# Mutating a helical minibinder against a winged helix protein

A glutamate stands out on a largely nonpolar helical surface of the target, a winged helix DNA-binding protein from Acetobacter. The starting binder has 64 residues and two helices, both of which touch this glutamate. All structures and outcomes here come from computational prediction and assessment of the interface, not from measurement.

Target sequence: MAETRRKTGKNHAVQLPDGADMERAFVVSSLNIAMPEKVFRDFEYALNSMTMTFQRWMRHGMIQAGHPELSALEILVLRSVNQNGPDESIASVMAHLQLSERHPLDYALKKLDRLGLITRRRQRKEVFVGLTDKGRKACRDHARLQHQCLLAAMPQDRKIANMALTELTGMIRQLAAIYDHAIAVSDAT

Starting binder, the first reference: MSKKTKKERKLDKMILSFFVNMILFAILLDMIADYEKGEYKDSDEVIEEYMKIKRAAMKELDKV

The predicted pose of the binder on its target:
């Protein structure tokens, strides 16, 4: 497959004081990024490492909250129901967590129910999930730890911190969408 | 013929958009550093200027 180089100098409307075409070179570079295989591999290792440490952090917080038996998925389910409650449908949980398969969620819900952290209610063809008092306390304890360890250290100017984190969140979501679409492209070949 | 499919062109645009947003994020970090040096009146001014830059970049990206 031939690599196509698109986009011309129309993005260079900004003039540089020293006469250098730095703005044009910047735009052209961003449109024609070549990523050596090693750099991309290092990026993907970091992405995986971040995922692993994030899951360890979540489990650690729940251990501190008295719930050492919870997996990362089970914790995320609790947090989703806590955020979107008082009754959250299975479809809503799957959408919020971007789950592609129902079975892992069903298993997680069964365990959370057995541990007394959630309630389940069936209405027509749907199951709705809510938190028990025990589940709400677990989420509050977890959120308290997150605030103490992570959020309290954020810059004092909340507007700038919020904007920077929102932009980063958008980029992470873009990357997830890129991988999803790459799968679709590869399946069509 | 090296014509890309519709799905392949969409993937290319998504990757380009991601890297444009990386560049915008670097610009935002530079502006935040300038704010910490006292070069802006307040955080609202930083936010407004950044959003102007972002909107202009996104408008150009939509043409691709």
């Amino acid at each position: 497959m031939a690599e196509t180089r698109r986009k011309t100098g129309k993005n260079h409307a900004v003039q540089l004081p020293d006469g250098a075409d730095m703005e044009r070179a910047f735009v052209v570079s961003s449109l024609n990024i070549a990523m050596p295989e090693k750099v991309f591999r290092d990026f993907e290792y970091a992405l995986n490492s971040m995922t692993m440490t994030f899951q360890r952090w979540m489990r650690h917080g729940m251990i501190q909250a008295g719930h050492p038996e919870l997996s990362a998925l089970e914790i995320l389910v609790l947090r989703s129901v806590n955020q979107n409650g008082p009754d959250e449908s299975i479809a809503s949980v799957m959408a919020h967590l971007q789950l592609s398969e129902r079975h892992p969620l069903d298993y997680a819900l069964k365990k959370l129910d057995r541990l007394g952290l959630i309630t389940r209610r069936r209405q027509r063809k749907e199951v709705f999930v809510g938190l028990t008092d025990k589940g709400r306390k677990a989420c509050r304890d977890h959120a308290r730890l997150q605030h103490q360890c992570l959020l309290a250290a954020m810059p004092q100017d909340r507007k700038i911190a919020n904007m920077a984190l929102t932009e980063l969140t958008g980029m992470i979501r873009q990357l997830a969408a890129i991988y999803d679409h790459a799968i679709a492209v590869s399946d069509a070949t | 013929m090296s014509k890309k499919t519709k799905k392949e062109r969409k993937l290319d645009k998504m990757i380009l958009s991601f890297f444009v947003n990386m560049i915008l994020f670097a610009i935002l970090l530079d502006m935040i550093a300038d704010y910490e040096k006292g070069e802006y009146k307040d955080s609202d001014e930083v936010i407004e200027e950044y959003m102007k830059i972002k909107r202009a970049a996104m408008k150009e990206l939509d043409k691709v």

Each step is compared with the reference, the best design so far.

## Step 1: Leu11→His/Phe25→Thr/Val64→Leu

Predicted affinity is far lower, and the reference stays. In the starting binder, Leu11 rests against target Ile178, His181, Ala182 and Val185, while Phe25 covers target Ala164, Glu167, Leu168 and Met171. Binder Val64 has no steady partner. The variant cannot be placed reliably. Polar replacements probably suit these two mostly hydrophobic patches poorly, though their effects are not separated.

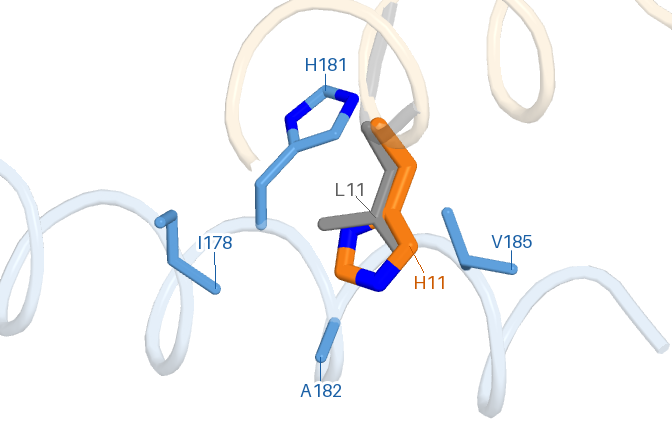
Leu11→His, overlaid on the earlier pose near target Ile178, His181, Ala182 and Val185, with the old side chain gray, the new one orange and target residues blue. Dashes in these pictures mark polar contacts in a single prediction; the text goes by what most predictions agree on, which may be fewer bonds.

## Step 2: Ile23→Glu

This mutation leaves predicted affinity essentially unchanged and is not kept. On the binder's first helix, glutamate preserves the isoleucine's contact with target Phe26 and adds a hydrogen bond to target Ser30. The cost of partly burying a charge may cancel that bond's benefit.

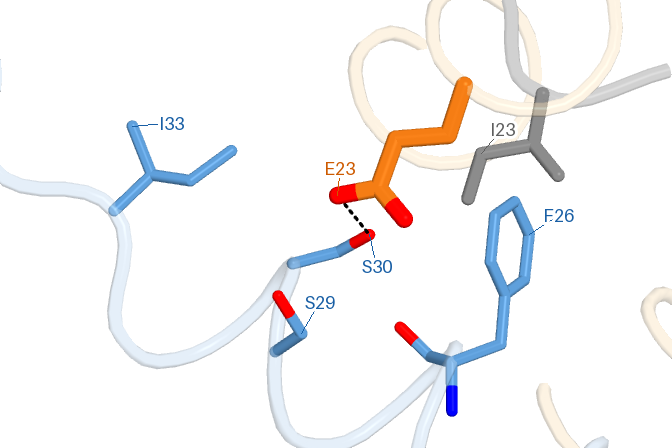
Ile23→Glu with target Phe26, Ser29, Ser30 and Ile33.

## Step 3: Val20→Phe

Predicted affinity is higher, and the variant becomes the reference. Neither side chain at this first-helix position touches the target consistently, so direct contacts do not explain the gain. The binder shifts, suggesting that the larger ring acts through how the helix sits.

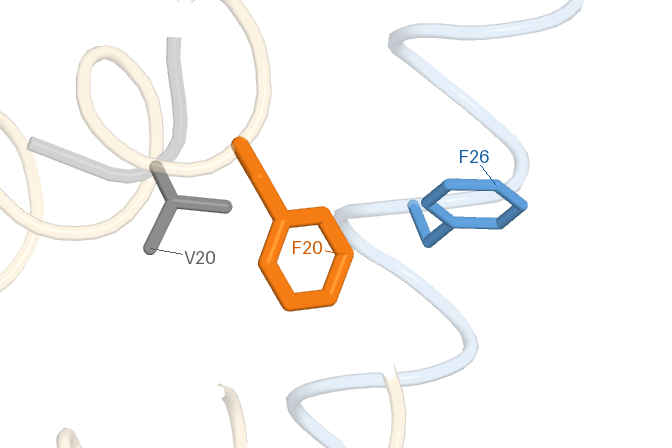
Val20→Phe with target Phe26.

## Step 4: Lys37→Arg

Predicted affinity holds about level, so binder Lys37 stays. This lysine, late in the first helix, has no steady partner, whereas arginine brings its positive charge near target Lys7. Binder Leu11 also loses contact with target Ile178. Both changes look unfavorable, yet they carry no evident net cost.

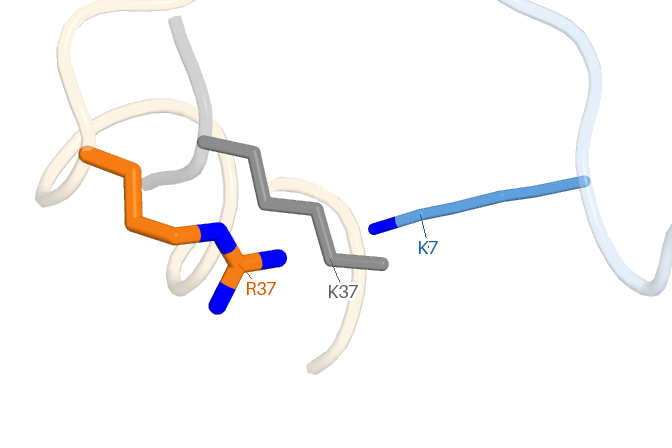
Lys37→Arg with target Lys7.

## Step 5: Ile53→Val

The shorter side chain makes little difference to predicted affinity and is not adopted. Ile53, on the binder's second helix, has no consistent target contact. The pose moves and valine just grazes target Val14, apparently too lightly to matter.

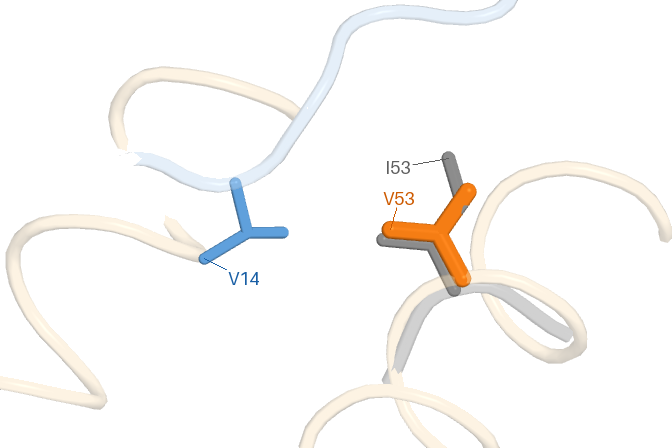
Ile53→Val near target Val14, with the old binder overlaid on the new pose.

## Step 6: Ile23→Glu/Leu28→Met/Glu49→Asp

Together these mutations give higher predicted affinity, and all three enter the reference. On the first helix, Met28 keeps the leucine's contacts with target Met163 and Ala164 and also reaches Glu167. Binder positions 23 and 49 have no steady partner before or after.

As the pose adjusts, binder Met22, Ile32 and Ile47 gain contacts with target Met171, Met163 and Ile160, respectively. Binder Phe25 leaves target Ala164, and binder Val46 leaves target Ile160. The longer, flexible methionine may help the surfaces fit, but it is not tested alone.

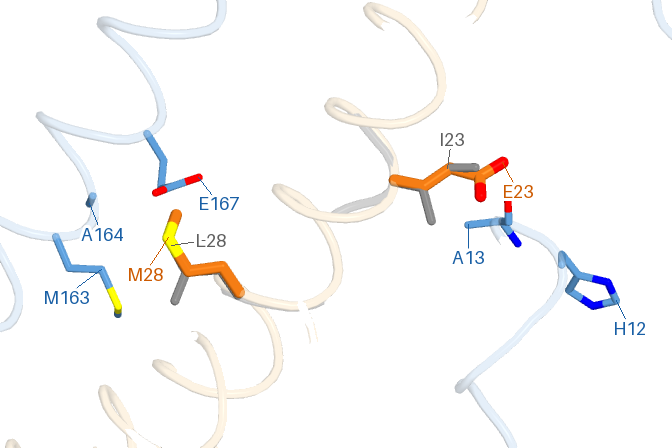
Leu28→Met and Ile23→Glu with target His12, Ala13, Met163, Ala164 and Glu167, the old binder overlaid on the new pose.

## Step 7: Lys7→Glu/Phe20→Val/Asp49→Glu

Predicted affinity is lower, and the set is dropped. Early in the binder's first helix, Glu7 retains the backbone hydrogen bond to target His181 and adds another bond to it. Binder positions 20 and 49 still lack steady contacts, but the pose shifts, and binder Val46 replaces Ile47 against target Ile160. Undoing the favorable mutation of step 3 plausibly outweighs anything the new bond offers.

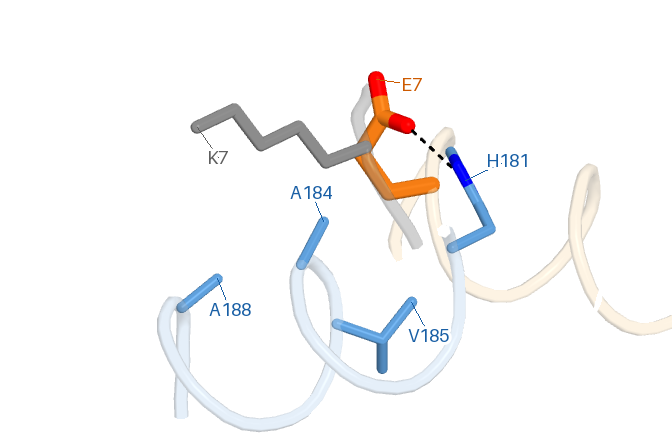
Lys7→Glu with target His181, Ala184, Val185 and Ala188.

## Step 8: Tyr40→Met/Ser43→Asp/Val64→Ile

This variant has far lower predicted affinity and is set aside. Ser43, on the binder's second helix, hydrogen-bonds to target Asp157 and touches Ile160. Aspartate lies against target Lys159 and Ile160 but loses that bond, and its charge may repel Asp157. Binder Tyr35 also loses its bond to Asp157, while binder Phe25 and Ile32 part from target Leu168 and Met163, respectively.

In the binder's loops, position 40 has no steady contact either way, and Ile64 gains one with target Met22. Disruption around Asp157 is a plausible cause, though the mutations are not separated.

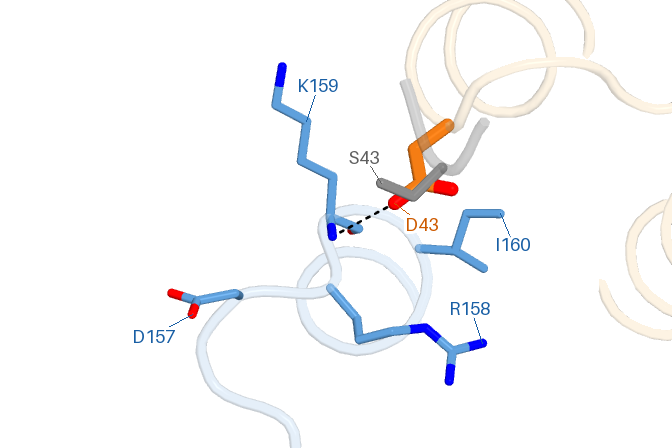
Ser43→Asp with target Asp157, Arg158, Lys159 and Ile160.

## Step 9: Lys10→Ser

Predicted affinity is about the same, and the reference stands. Binder Lys10, on the first helix, lies against target His181, which the shorter serine only brushes in a shifted pose. That contact seems to contribute little.

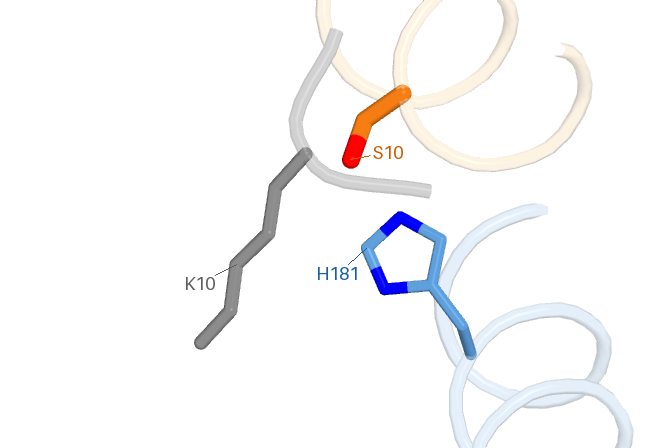
Lys10→Ser with target His181.

## Step 10: Ile47→Leu

With leucine, predicted affinity is far lower, so isoleucine stays. From the binder's second helix, Ile47 meets target Lys159, Ile160 and Met163, whereas leucine keeps only Met163. The binder moves, its Val46 taking up target Ile160 and its Met22 losing target Met171. The two isomers are similarly hydrophobic, so shape is the likely cause: isoleucine branches closer to the backbone and appears to fit this spot better.

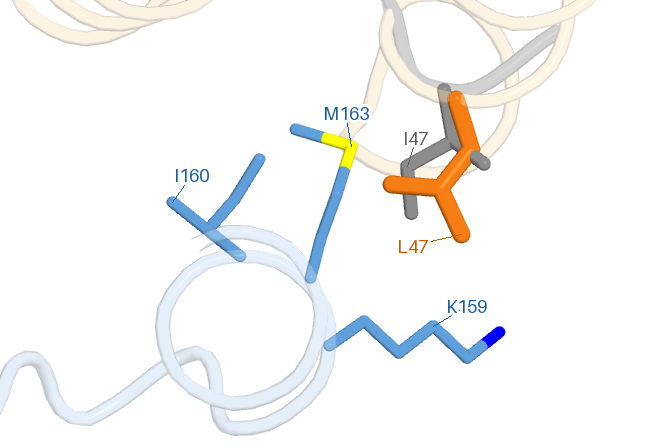
Ile47→Leu with target Lys159, Ile160 and Met163, the old binder overlaid on the new pose.

## Step 11: Phe20→Val

The reversion lowers predicted affinity, and binder Phe20 is retained. The ring has no steady partner in the reference, and valine only skims target Ser30. As in step 7, the pose shifts and target Ile160 trades binder Ile47 for Val46. This mutation alone therefore reproduces that rearrangement, suggesting that Phe20 indirectly helps seat the second helix.

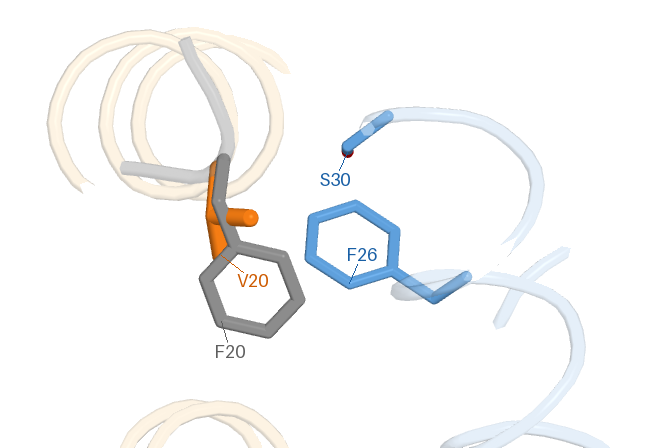
Phe20→Val with target Phe26 and Ser30, the old binder overlaid on the new pose.

## Step 12: Ser17→Ala/Phe25→Leu/Ile32→Val

Predicted affinity falls far below that of the reference, which stays. Along the binder's first helix, Ser17 hydrogen-bonds to target Gln174, Phe25 covers target Glu167, Leu168 and Met171, and Ile32 meets target Ile160 and Met163. No dependable pose emerges for the variant. Removing a hydroxyl and shrinking two hydrophobic side chains may loosen the helix at several points at once.

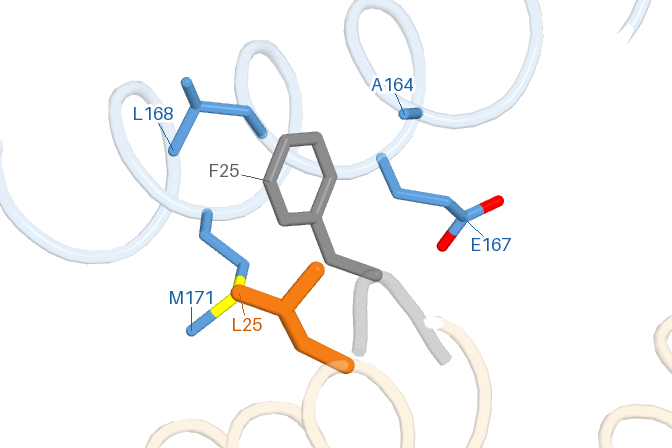
Phe25→Leu with target Ala164, Glu167, Leu168 and Met171.

## Step 13: Asn21→Ser/Met22→Ala/Ala56→Lys

Predicted affinity is higher, making this the new reference. On the first helix, Ser21 keeps the asparagine's hydrogen bond to target Gln174, while Ala22 scarcely reaches target Met171, where methionine rested. On the second helix, Lys56 lies against target Leu16, where alanine had no steady contact. Lysine's long aliphatic stem may add useful packing, and serine may make the bond with less crowding, but the gain belongs to the set.

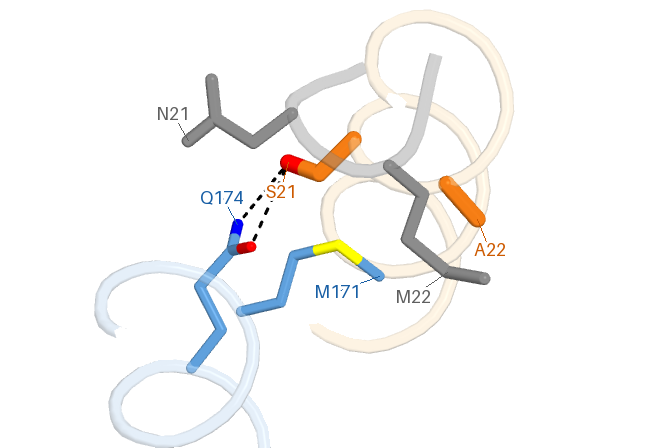
Asn21→Ser and Met22→Ala with target Met171 and Gln174.

## Step 14: Ser21→Gln/Glu45→Lys/Lys54→Asp

Far lower predicted affinity rules this set out. Binder Gln21 loses the hydrogen bond to target Gln174 and only grazes the surface. On the second helix, Lys45 gives up the glutamate's contact with target Lys10, and Asp54 replaces a salt bridge to target Glu167 with a nearby like charge. In the shifted pose, binder Ser17 and Tyr50 also lose their hydrogen bonds to target Gln174 and Glu167, respectively. Charge mismatch and broken bonds probably both contribute.

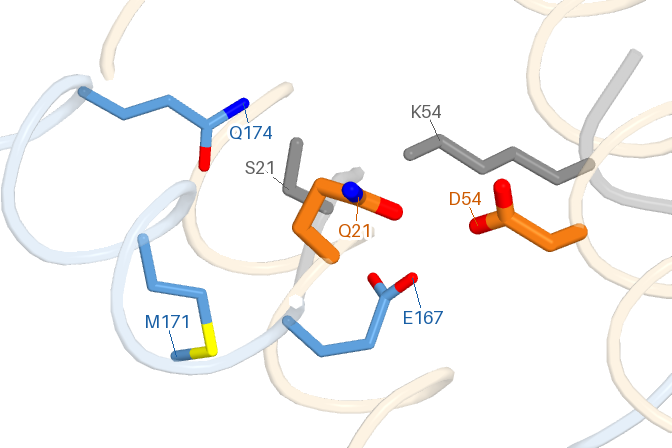
Ser21→Gln and Lys54→Asp with target Glu167, Met171 and Gln174.

## Step 15: Leu11→Asp/Phe25→Leu/Glu60→Ser

Predicted affinity is far lower, and nothing is carried forward. The variant has no reliable placement, so only the old contacts offer clues. Binder Asp11 would bring charge into the patch of target Ile178, His181, Ala182 and Val185, and binder Leu25 would lack the ring that covers target Glu167, Leu168 and Met171. Binder Glu60 only brushes target Pro17, making its replacement a less likely cause.

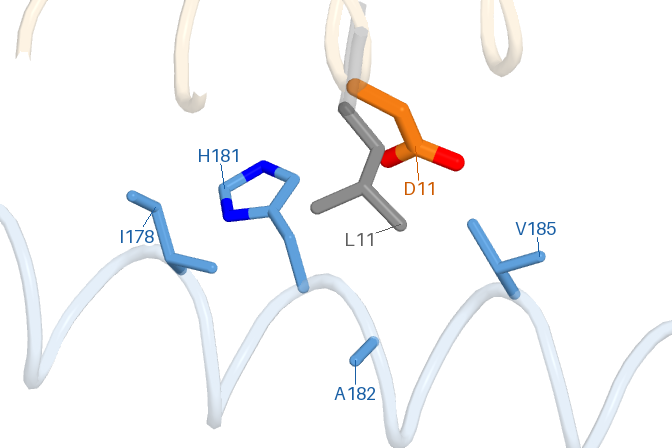
Leu11→Asp, overlaid on the earlier pose near target Ile178, His181, Ala182 and Val185.

## The resulting design

The best design is the reference from step 13, carrying Val20→Phe/Asn21→Ser/Met22→Ala/Ile23→Glu/Leu28→Met/Glu49→Asp/Ala56→Lys. Its predicted affinity is far higher than the starting binder's, and its interface is modelled with confidence. In this model, binder Phe20 has direct partners in target Pro17 and Met22.

Final binder: MSKKTKKERKLDKMILSFFFSAELFAIMLDMIADYEKGEYKDSDEVIEDYMKIKRKAMKELDKV

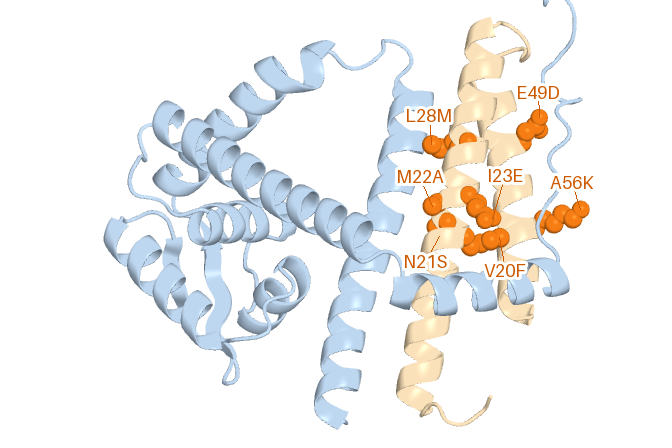
The final complex, with the target pale blue, the binder pale orange and side chains that differ from the start as orange spheres.

## What this target wants

The predictions favor a hydrophobic stripe along the binder's first helix. Leu11, Met14, Ile15 and Phe18 gather around target Ile178, Phe25 covers target Leu168 and Met171, and Met28 and Ile32 meet target Met163. Single mutations give the clearest preferences: phenylalanine over valine at binder position 20, and isoleucine strongly over leucine at 47 on the second helix.

Around this core, the favored design matches the target's polar groups. Small hydrogen-bonding residues, binder Ser17 and Ser21, meet target Gln174, and the hydroxyl-bearing binder Tyr35 and Ser43 bond to target Asp157. Binder Asp44 pairs with target Lys159. The target's central Glu167 takes a hydrogen bond from binder Tyr50 and a salt bridge from binder Lys54.

The predictions disfavor variants with polar residues at binder position 11, smaller ones at 25, or aspartate at 43 or 54, although each of these lessons rests on combined mutations. Positions 10, 23, 37 and 53 tolerate the replacements tried. An extra hydrogen bond does not guarantee higher predicted affinity, and a conservative exchange in the core can lower it sharply.